# Refining an antibody against a cupin domain

The starting design is an antibody Fv modelled against a cupin domain-containing protein from Campylobacterales.

Target: MNIFENLNIPKVGENFEALYEKDGILIERIISSDTPDIKEYSQPYDEWLVLLKGEATLEINHEMILLEVGDTKLIKKDTPHKVISTKKGTIWLCIHLKNR

Starting design: VH: QVQLLESGGKLVKPGGSLRLSCAASGFKFRHLMDIWIRQAPGKGLEWISYIFNNSDYAIYADSLMGRFTISRDNAKNSLYLQMNSLRTEDTAVYYCARRPFPSPRRKTDSRNKMHWGQGTLVTVSS VL: DIVMTQSPLSLPVTPGEPASISCRSSQSLLQSYSSKLVEWYLQKPGQSPQLLIYLASKLGSGVPDRFSGSGSGTDFTLKISRVEAEDAGVYYCMQALGIRLTFGGGTKVEIK

Structure prediction before any mutation:
């Protein structure tokens, strides 16, 4: 599996594809349009992400932050966050740490 | 040589509309916040709005109640503020400002700070 | 919105003496990506605001080293080690950490 291949770029929002899910760990590939689905998320577990292609602006814990290729972010459990803007075809790798 | 120059401030009647412009130059960063700030006579500084240069998403102060629209033209390196339904309390000097967008890559850059124009006066009066 | 509360509102100062201005945020800024995106400005009469301090503690370009900034969390301080006549004006703090930028209400520094 090559994370940069077989992309399905959505017209709006993001596509989520589970790559691995076992033992309380979920690893996803996320592919963004240029019109992100601006919804507030808050998970009861930690979430680590890296931006692999493109760029994005996040609202995390009441802050705005730009992520560029190679940038990482840990979003602690119960932290409100939204995707505010993305370049078309932005690729994220996200790891959900759902401790069991 | 970072430069910002506002224009378009003038006297308008309540209920009127006005568009402010800001010409920018000398910035080396690809990712910028473009910002409007105002100061009413004898009052403090009030943030109005910002927009990123890579997005149409804009953030506004609640006090504006949807009457103002920020926009940009990246090709002209320019920032705009469309003001509608103007009220006497909108009388102020309006400043444009610009800064690199906050990012992990710019924490220590000495240019990671706000840069201000000289202001343009808007007077809303009968 | 994060409210920035400055004190004092007015600060008469004898030339050559130290001055200190406080800015308190309504929310802790400790857990943000940029826990120190606090800036201090001086506005002299008839002029636009001039940056003094950025990142809570770093001097702006051309700013004399008698100015210093400190703080984290909810409490931020601007200090002038020896006030000079040219330091008169209104001082503002600003936070750029929240979704919306906010300024303190200002501190008028007057030279006695």
């Amino acid at each position: 599996m090559n994370i940069f291949e077989n992309l399905n770029i959505p017209k709006v929002g993001e596509n989520f594809e589970a790559l691995y899910e076992k033992d309380g760990i979920l690893i996803e590939r996320i592919i963004s349009s240029d019109t992100p689905d601006i919804k507030e998320y808050s998970q009861p577990y930690d979430e680590w992400l890296v931006l692999l292609k493109g760029e994005a602006t996040l609202e995390i814990n009441h802050e705005m932050i730009l992520l560029e290729v190679g940038d990482t972010k840990l979003i602690k459990k119960d932290t409100p966050h939204k995707v505010i803007s993305t370049k078309k075809g932005t690729i994220w790798l996200c790891i959900h740490l759902k401790n069991r | 040589q970072v430069q910002l120059l506002e224009s378009g401030g003038k006297l308008v009647k309540p209920g009127g509309s006005l568009r402010l412009s800001c010409a920018a130059s000398g910035f080396k960063f690809r990712h910028l916040m473009d910002i409007w700030i105002r100061q009413a006579p004898g009052k403090g500084l009030e943030w109005i709005s910002y927009i990123f240069n890579n997005s149409d998403y804009a953030i506004y102060a609640d006090s504006l109640m949807g009457r103002f629209t920020i926009s940009r033209d990246n090709a002209k390196n320019s920032l705009y503020l469309q003001m509608n339904s103007l009220r006497t309390e909108d009388t102020a000097v309006y400043y444009c400002a610009r800064r690199p967008f906050p990012s992990p890559r710019r924490k220590t850059d000495s240019r990671n700070k706000m840069h201000w124009g000289q202001g343009t006066l808007v007077t809303v009066s009968s | 919105d994060i409210v920035m509360t400055q004190s004092p509102l007015s600060l008469p100062v004898t030339p050559g003496e130290p001055a200190s201005i406080s800015c308190r945020s309504s929310q802790s800024l400790l857990q943000s990506y940029s826990s120190k995106l606090v800036e201090w400005y001086l506005q002299k009469p008839g002029q636009s605001p001039q940056l003094l301090i950025y990142l809570a503690s770093k001097l702006g370009s051309g700013v004399p080293d008698r100015f210093s900034g400190s703080g984290s969390g909810t409490d931020f301080t601007l200090k002038i080690s020896r006030v000079e006549a040219e330091d008169a004006g209104v001082y503002y703090c600003m936070q750029a950490l929240g979704i919306r930028l906010t300024f303190g209400g200002g501190t008028k520094v007057e030279i006695k």

Numbering is sequential along each chain. H: and L: mark the antibody's heavy and light chains, and unprefixed residues belong to the target.

CDR-H3 lies along a target strand, where H:Phe101 packs against Met64, Ile65 and Leu66, and H:Pro102 makes a backbone hydrogen bond with Leu66. H:Arg30, H:Arg105 and H:Arg106 pair with Glu55, Asp71 and Glu68, respectively. CDR-H2 reaches Thr57 and Ile84, while the light chain meets His62, Glu63 and Ile65.

All structures and outcomes here are computed, and none has been confirmed by experiment.

## Trial 1

Isoleucine in place of H:Phe101 is favored by the calculation and becomes the running best. The ring packed on Thr57, Met64, Ile65 and Leu66, whereas isoleucine only grazes Thr57 and Leu66. A smaller hydrophobic group may fit CDR-H3 more comfortably, but the contacts do not explain the gain.

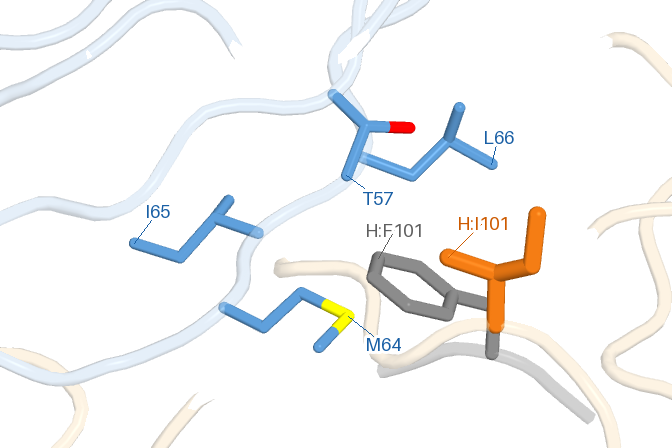
Isoleucine in place of H:Phe101 near Thr57, Met64, Ile65 and Leu66, with the old side chain gray, the new one orange and target residues blue. Only one of the repeated predictions is pictured each time, with dashes for its possible hydrogen bonds; a bond that most other predictions lack is treated as absent in the text.

## Trial 2

With proline in place of H:Phe52, tryptophan in place of H:Tyr57 and arginine in place of H:Ile101, predicted binding is far weaker. The model cannot place this variant reliably. The original side chains faced largely nonpolar surface, including Ile38, Met64, Leu66 and Ile84, but no single mutation can be blamed.

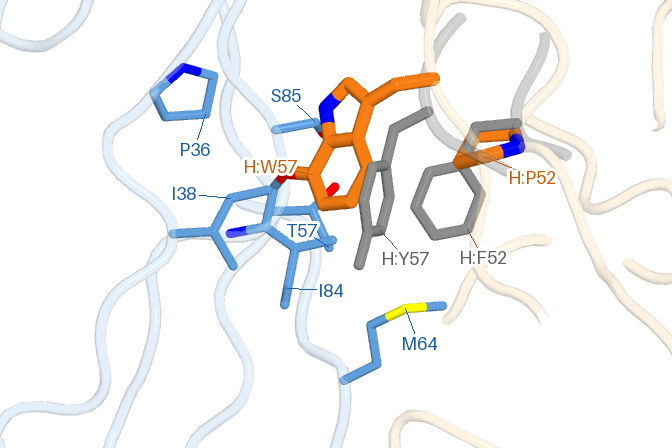
Tryptophan in place of H:Tyr57 and proline in place of H:Phe52, near Ile38, Thr57, Met64 and Ile84.

## Trial 3

Phenylalanine in place of H:Ser103 makes the design less likely to bind, by the model. Serine sat against Leu66, but the ring lies on Glu55, Ala56 and Ser85. The pose shifts and H:Pro102 loses its backbone bond to Leu66, suggesting that this CDR-H3 position has little spare room.

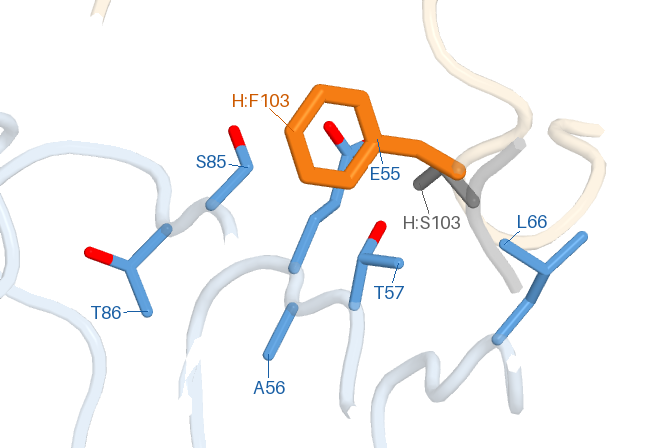
Phenylalanine in place of H:Ser103 near Glu55, Ala56, Leu66 and Ser85, with the old binder laid onto the new pose.

## Trial 4

The calculation disfavors leucine in place of H:Pro102. The backbone bond to Leu66 survives, but proline's packing on Met64 goes. Proline's rigid ring may also help hold CDR-H3 in shape.

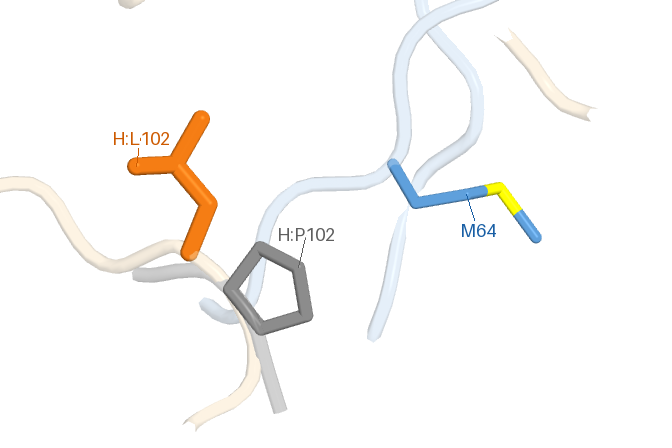
Leucine in place of H:Pro102, beside Met64.

## Trial 5

Asparagine in place of L:Gln31 strengthens predicted binding and joins the running best. Glutamine only brushed Asn61, while the shorter amide rests on Glu63, perhaps seating CDR-L1 more snugly against the strand.

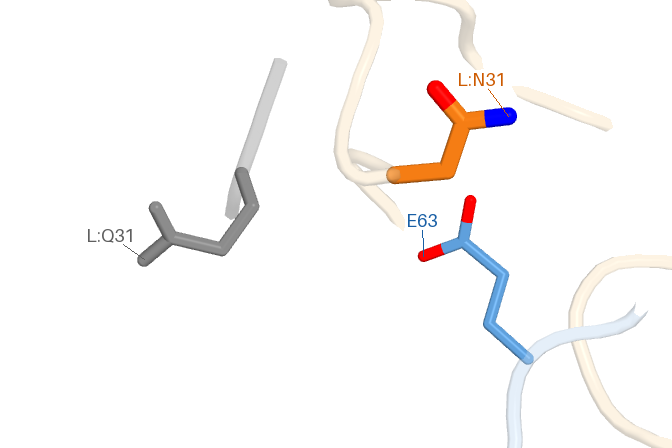
Asparagine in place of L:Gln31 beside Glu63, with the old binder laid onto the new pose.

## Trial 6

Tryptophan in place of H:Phe52 is strongly disfavored by the calculation. The larger CDR-H2 ring keeps Met64 and Ile84 but loses Thr57, and H:Arg30 loses its salt bridges to Glu55 and Glu68. In this setting, the extra bulk may disturb neighboring CDR-H1.

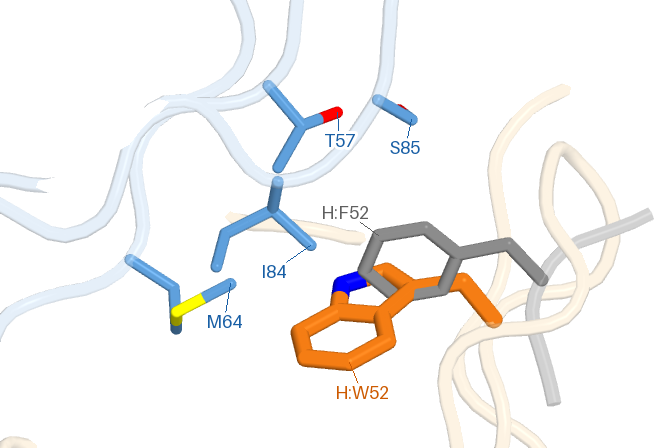
Tryptophan in place of H:Phe52, near Thr57, Met64, Ile84 and Ser85.

## Trial 7

Serine in place of H:Arg106 leaves predicted binding about the same, and the running best stands. The salt bridge to Glu68 disappears, but H:Arg105 takes it over, which may make up for the loss.

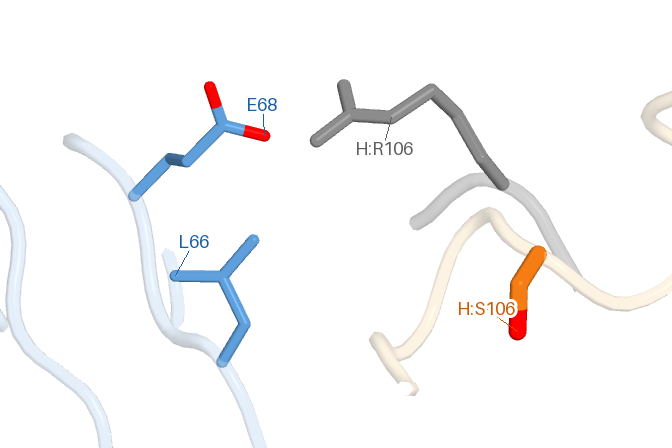
Serine in place of H:Arg106, near Leu66 and Glu68.

## Trial 8

Together, leucine in place of H:Pro102, asparagine in place of H:Arg106 and glutamine in place of L:Ser32 weaken predicted binding. H:Arg105 again inherits Glu68. In CDR-L1, glutamine keeps a hydrogen bond to Lys73 but drops serine's bonds to Glu63. The leucine was already disfavored alone and may contribute here.

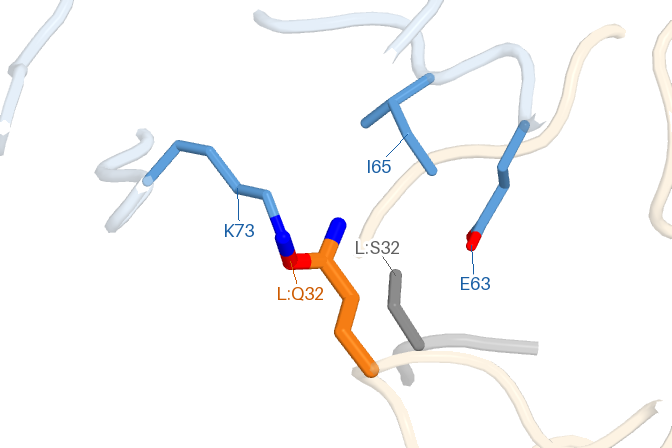
Glutamine in place of L:Ser32, near Glu63, Ile65 and Lys73.

## Trial 9

The calculation is roughly indifferent to phenylalanine in place of H:Tyr50, tyrosine in place of H:Phe52 and glutamate in place of H:Arg106, so none is kept. H:Phe50 packs more closely on Met64, and the hydroxyl of H:Tyr52 bonds to Thr57. These gains may be offset as both H:Glu106 and CDR-H1 lose touch with Glu68.

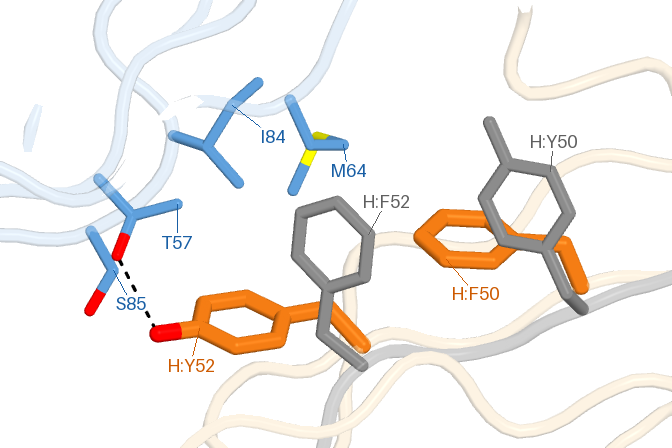
Tyrosine in place of H:Phe52 and phenylalanine in place of H:Tyr50 near Thr57, Met64, Ile84 and Ser85, with the old binder laid onto the new pose.

## Trial 10

With phenylalanine in place of L:Gly98, the design is about as likely to bind, by the model, and the running best is unchanged. The CDR-L3 ring packs on His62, which glycine scarcely reached. CDR-H2 gains hydrogen bonds to Ile84 and Ser85 but loses one to Glu55, and CDR-H1 leaves Glu68, apparently an even trade.

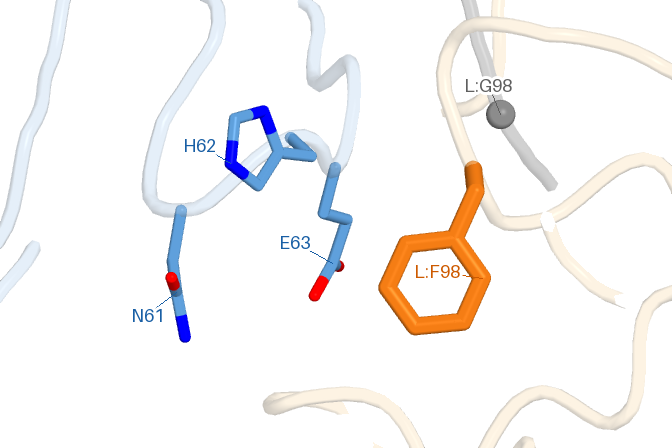
Phenylalanine in place of L:Gly98, near Asn61, His62 and Glu63.

## Trial 11

Predicted binding is weaker with glutamate in place of H:Phe52, tyrosine in place of H:Arg105 and threonine in place of L:Ser32. Glutamate retains Ile84 but loses Thr57 and Met64. Tyrosine bonds to Thr72 but cannot keep arginine's salt bridge to Asp71, and threonine loses serine's bonds to Glu63 and Lys73. Any of these losses could matter.

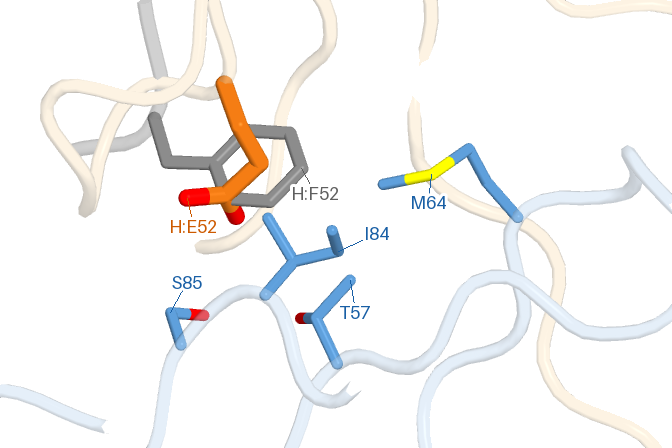
Glutamate in place of H:Phe52, near Thr57, Met64, Ile84 and Ser85.

## Trial 12

Lysine in place of H:Arg30, valine in place of L:Leu97 and aspartate in place of L:Gly98 are favored by the calculation, and all enter the running best. Lysine abandons the salt bridges to Glu55 and Glu68, and aspartate, like glycine, hardly meets His62. However, valine turns a glancing contact with Glu63 into packing, and L:Ile99 regains packing and a backbone bond with His62. A better-seated CDR-L3 may outweigh the lost charge pairs.

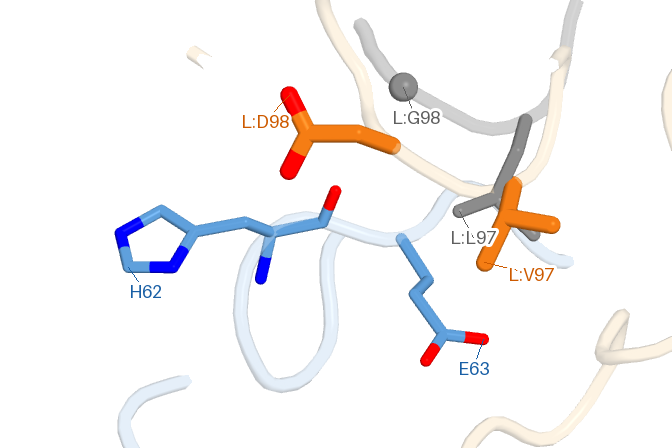
Valine in place of L:Leu97 and aspartate in place of L:Gly98, near His62 and Glu63.

## Trial 13

Tryptophan in place of H:Phe52, lysine in place of H:Pro104 and leucine in place of H:Arg105 barely change predicted binding and are not kept. Tryptophan holds Ile84 but loses Met64, lysine trades Ile65 for a faint touch on Asp71, and leucine forfeits the Asp71 salt bridge. New contacts from H:Tyr57 to Glu59 and from H:Ile101 to Thr57 and Met64 may compensate. Tryptophan's earlier penalty seems to depend on its surroundings.

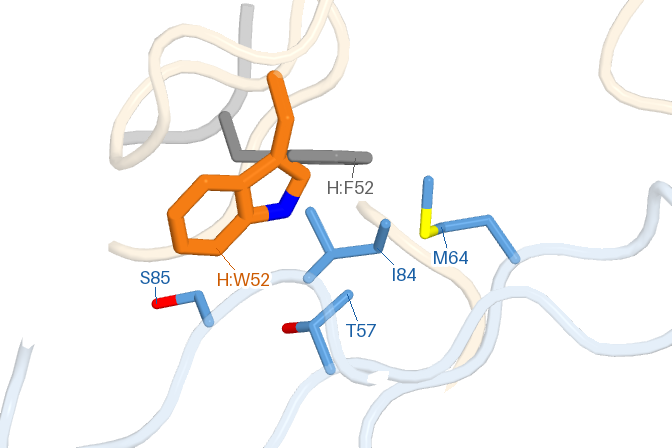
Tryptophan in place of H:Phe52, with Thr57, Met64, Ile84 and Ser85.

## Trial 14

Glutamate in place of H:Phe52, arginine in place of H:Pro104 and leucine in place of L:Ser32 make binding more likely, by the model, giving a new running best. Glutamate loses Met64 but keeps Ile84 and bonds to Ser85, while H:Tyr50 now packs on Met64. Arginine exchanges packing on Ile65 for a salt bridge to Asp71. Leucine, where serine only bonded to Glu63, covers Ile60, Glu63 and Ile65 and holds Glu63 through its backbone. Each looks chemically suitable, but the credit belongs to the combination.

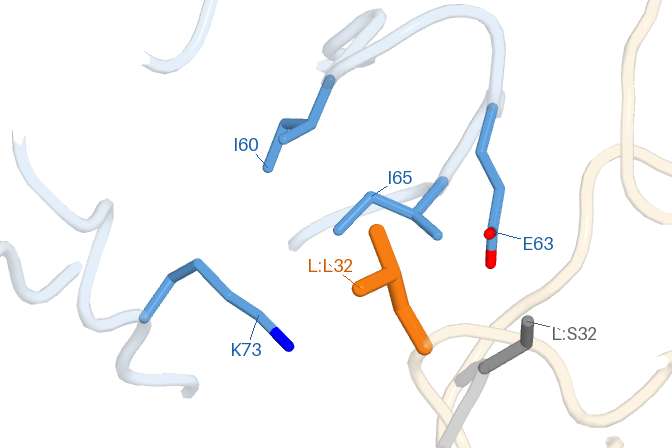
Leucine in place of L:Ser32 near Ile60, Glu63, Ile65 and Lys73, with the old binder laid onto the new pose.

## Trial 15

The calculation heavily disfavors arginine in place of H:Tyr50, proline in place of L:Asn31 and proline in place of L:Tyr33, and finds no trustworthy pose. H:Tyr50 packed on Met64, while L:Tyr33 packed on Ile65 and bonded to the Leu66 backbone. A charge beside methionine or a proline-distorted CDR-L1 could each be responsible.

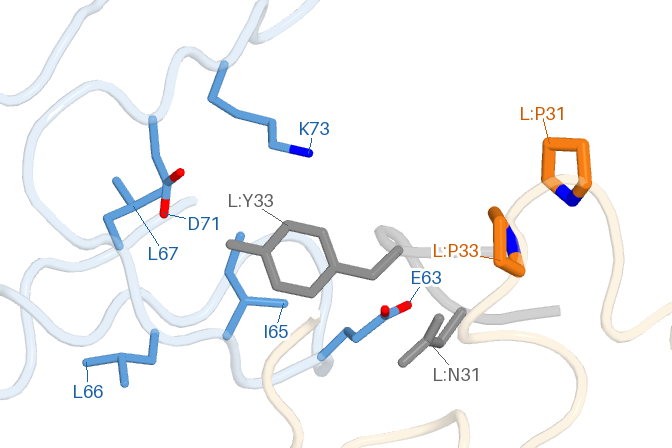
Prolines in place of L:Tyr33 and L:Asn31 near Glu63, Ile65 and Leu66, with the variant laid onto the earlier design's pose.

## The final design

The best design overall comes from trial 14 and carries H:Lys30, H:Glu52, H:Ile101, H:Arg104, L:Asn31, L:Leu32, L:Val97 and L:Asp98. Its predicted binding is far stronger than at the start, and its interface is modelled confidently.

Final design: VH: QVQLLESGGKLVKPGGSLRLSCAASGFKFKHLMDIWIRQAPGKGLEWISYIENNSDYAIYADSLMGRFTISRDNAKNSLYLQMNSLRTEDTAVYYCARRPIPSRRRKTDSRNKMHWGQGTLVTVSS VL: DIVMTQSPLSLPVTPGEPASISCRSSQSLLNLYSSKLVEWYLQKPGQSPQLLIYLASKLGSGVPDRFSGSGSGTDFTLKISRVEAEDAGVYYCMQAVDIRLTFGGGTKVEIK

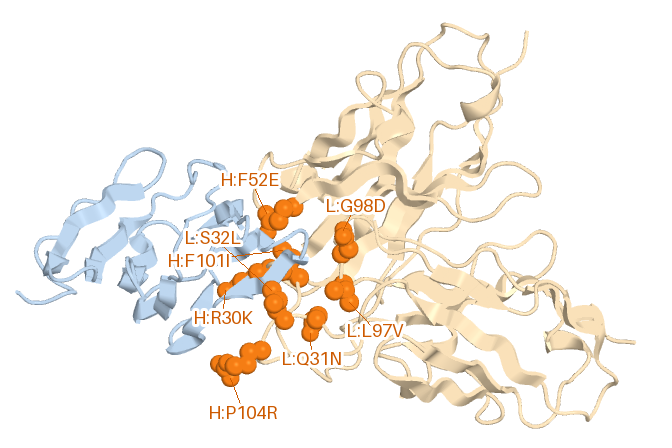
The whole final complex, with the target pale blue, the binder pale orange and side chains that differ from the start as orange spheres.

## What this target wants

The predictions favor nonpolar cover over Met64, Ile65 and Leu66, supplied by H:Ile101, H:Tyr50, L:Leu32 and L:Tyr33. Backbone hydrogen bonds from H:Pro102 to Leu66 and from L:Ile99 to His62 secure both ends of this stretch. Isoleucine is preferred to phenylalanine at H:101, proline to leucine at H:102, serine to phenylalanine at H:103, and asparagine to glutamine at L:31.

Around this core, the best design meets Asp71 and Glu68 with H:Arg104 and H:Arg105, and Glu55 with H:His31. H:Tyr57 packs on Ile38 and Ile84 and bonds to Glu59 and Lys82, while H:Glu52 bonds to Ser85. The arginines at H:30 and H:106 appear dispensable, and the choice at H:52 depends on accompanying mutations.

The predictions argue against bulk at H:103 and against tryptophan as a lone mutation at H:52. They also warn against combining new prolines in the contact loops with arginine facing the nonpolar core, although those effects were never separated.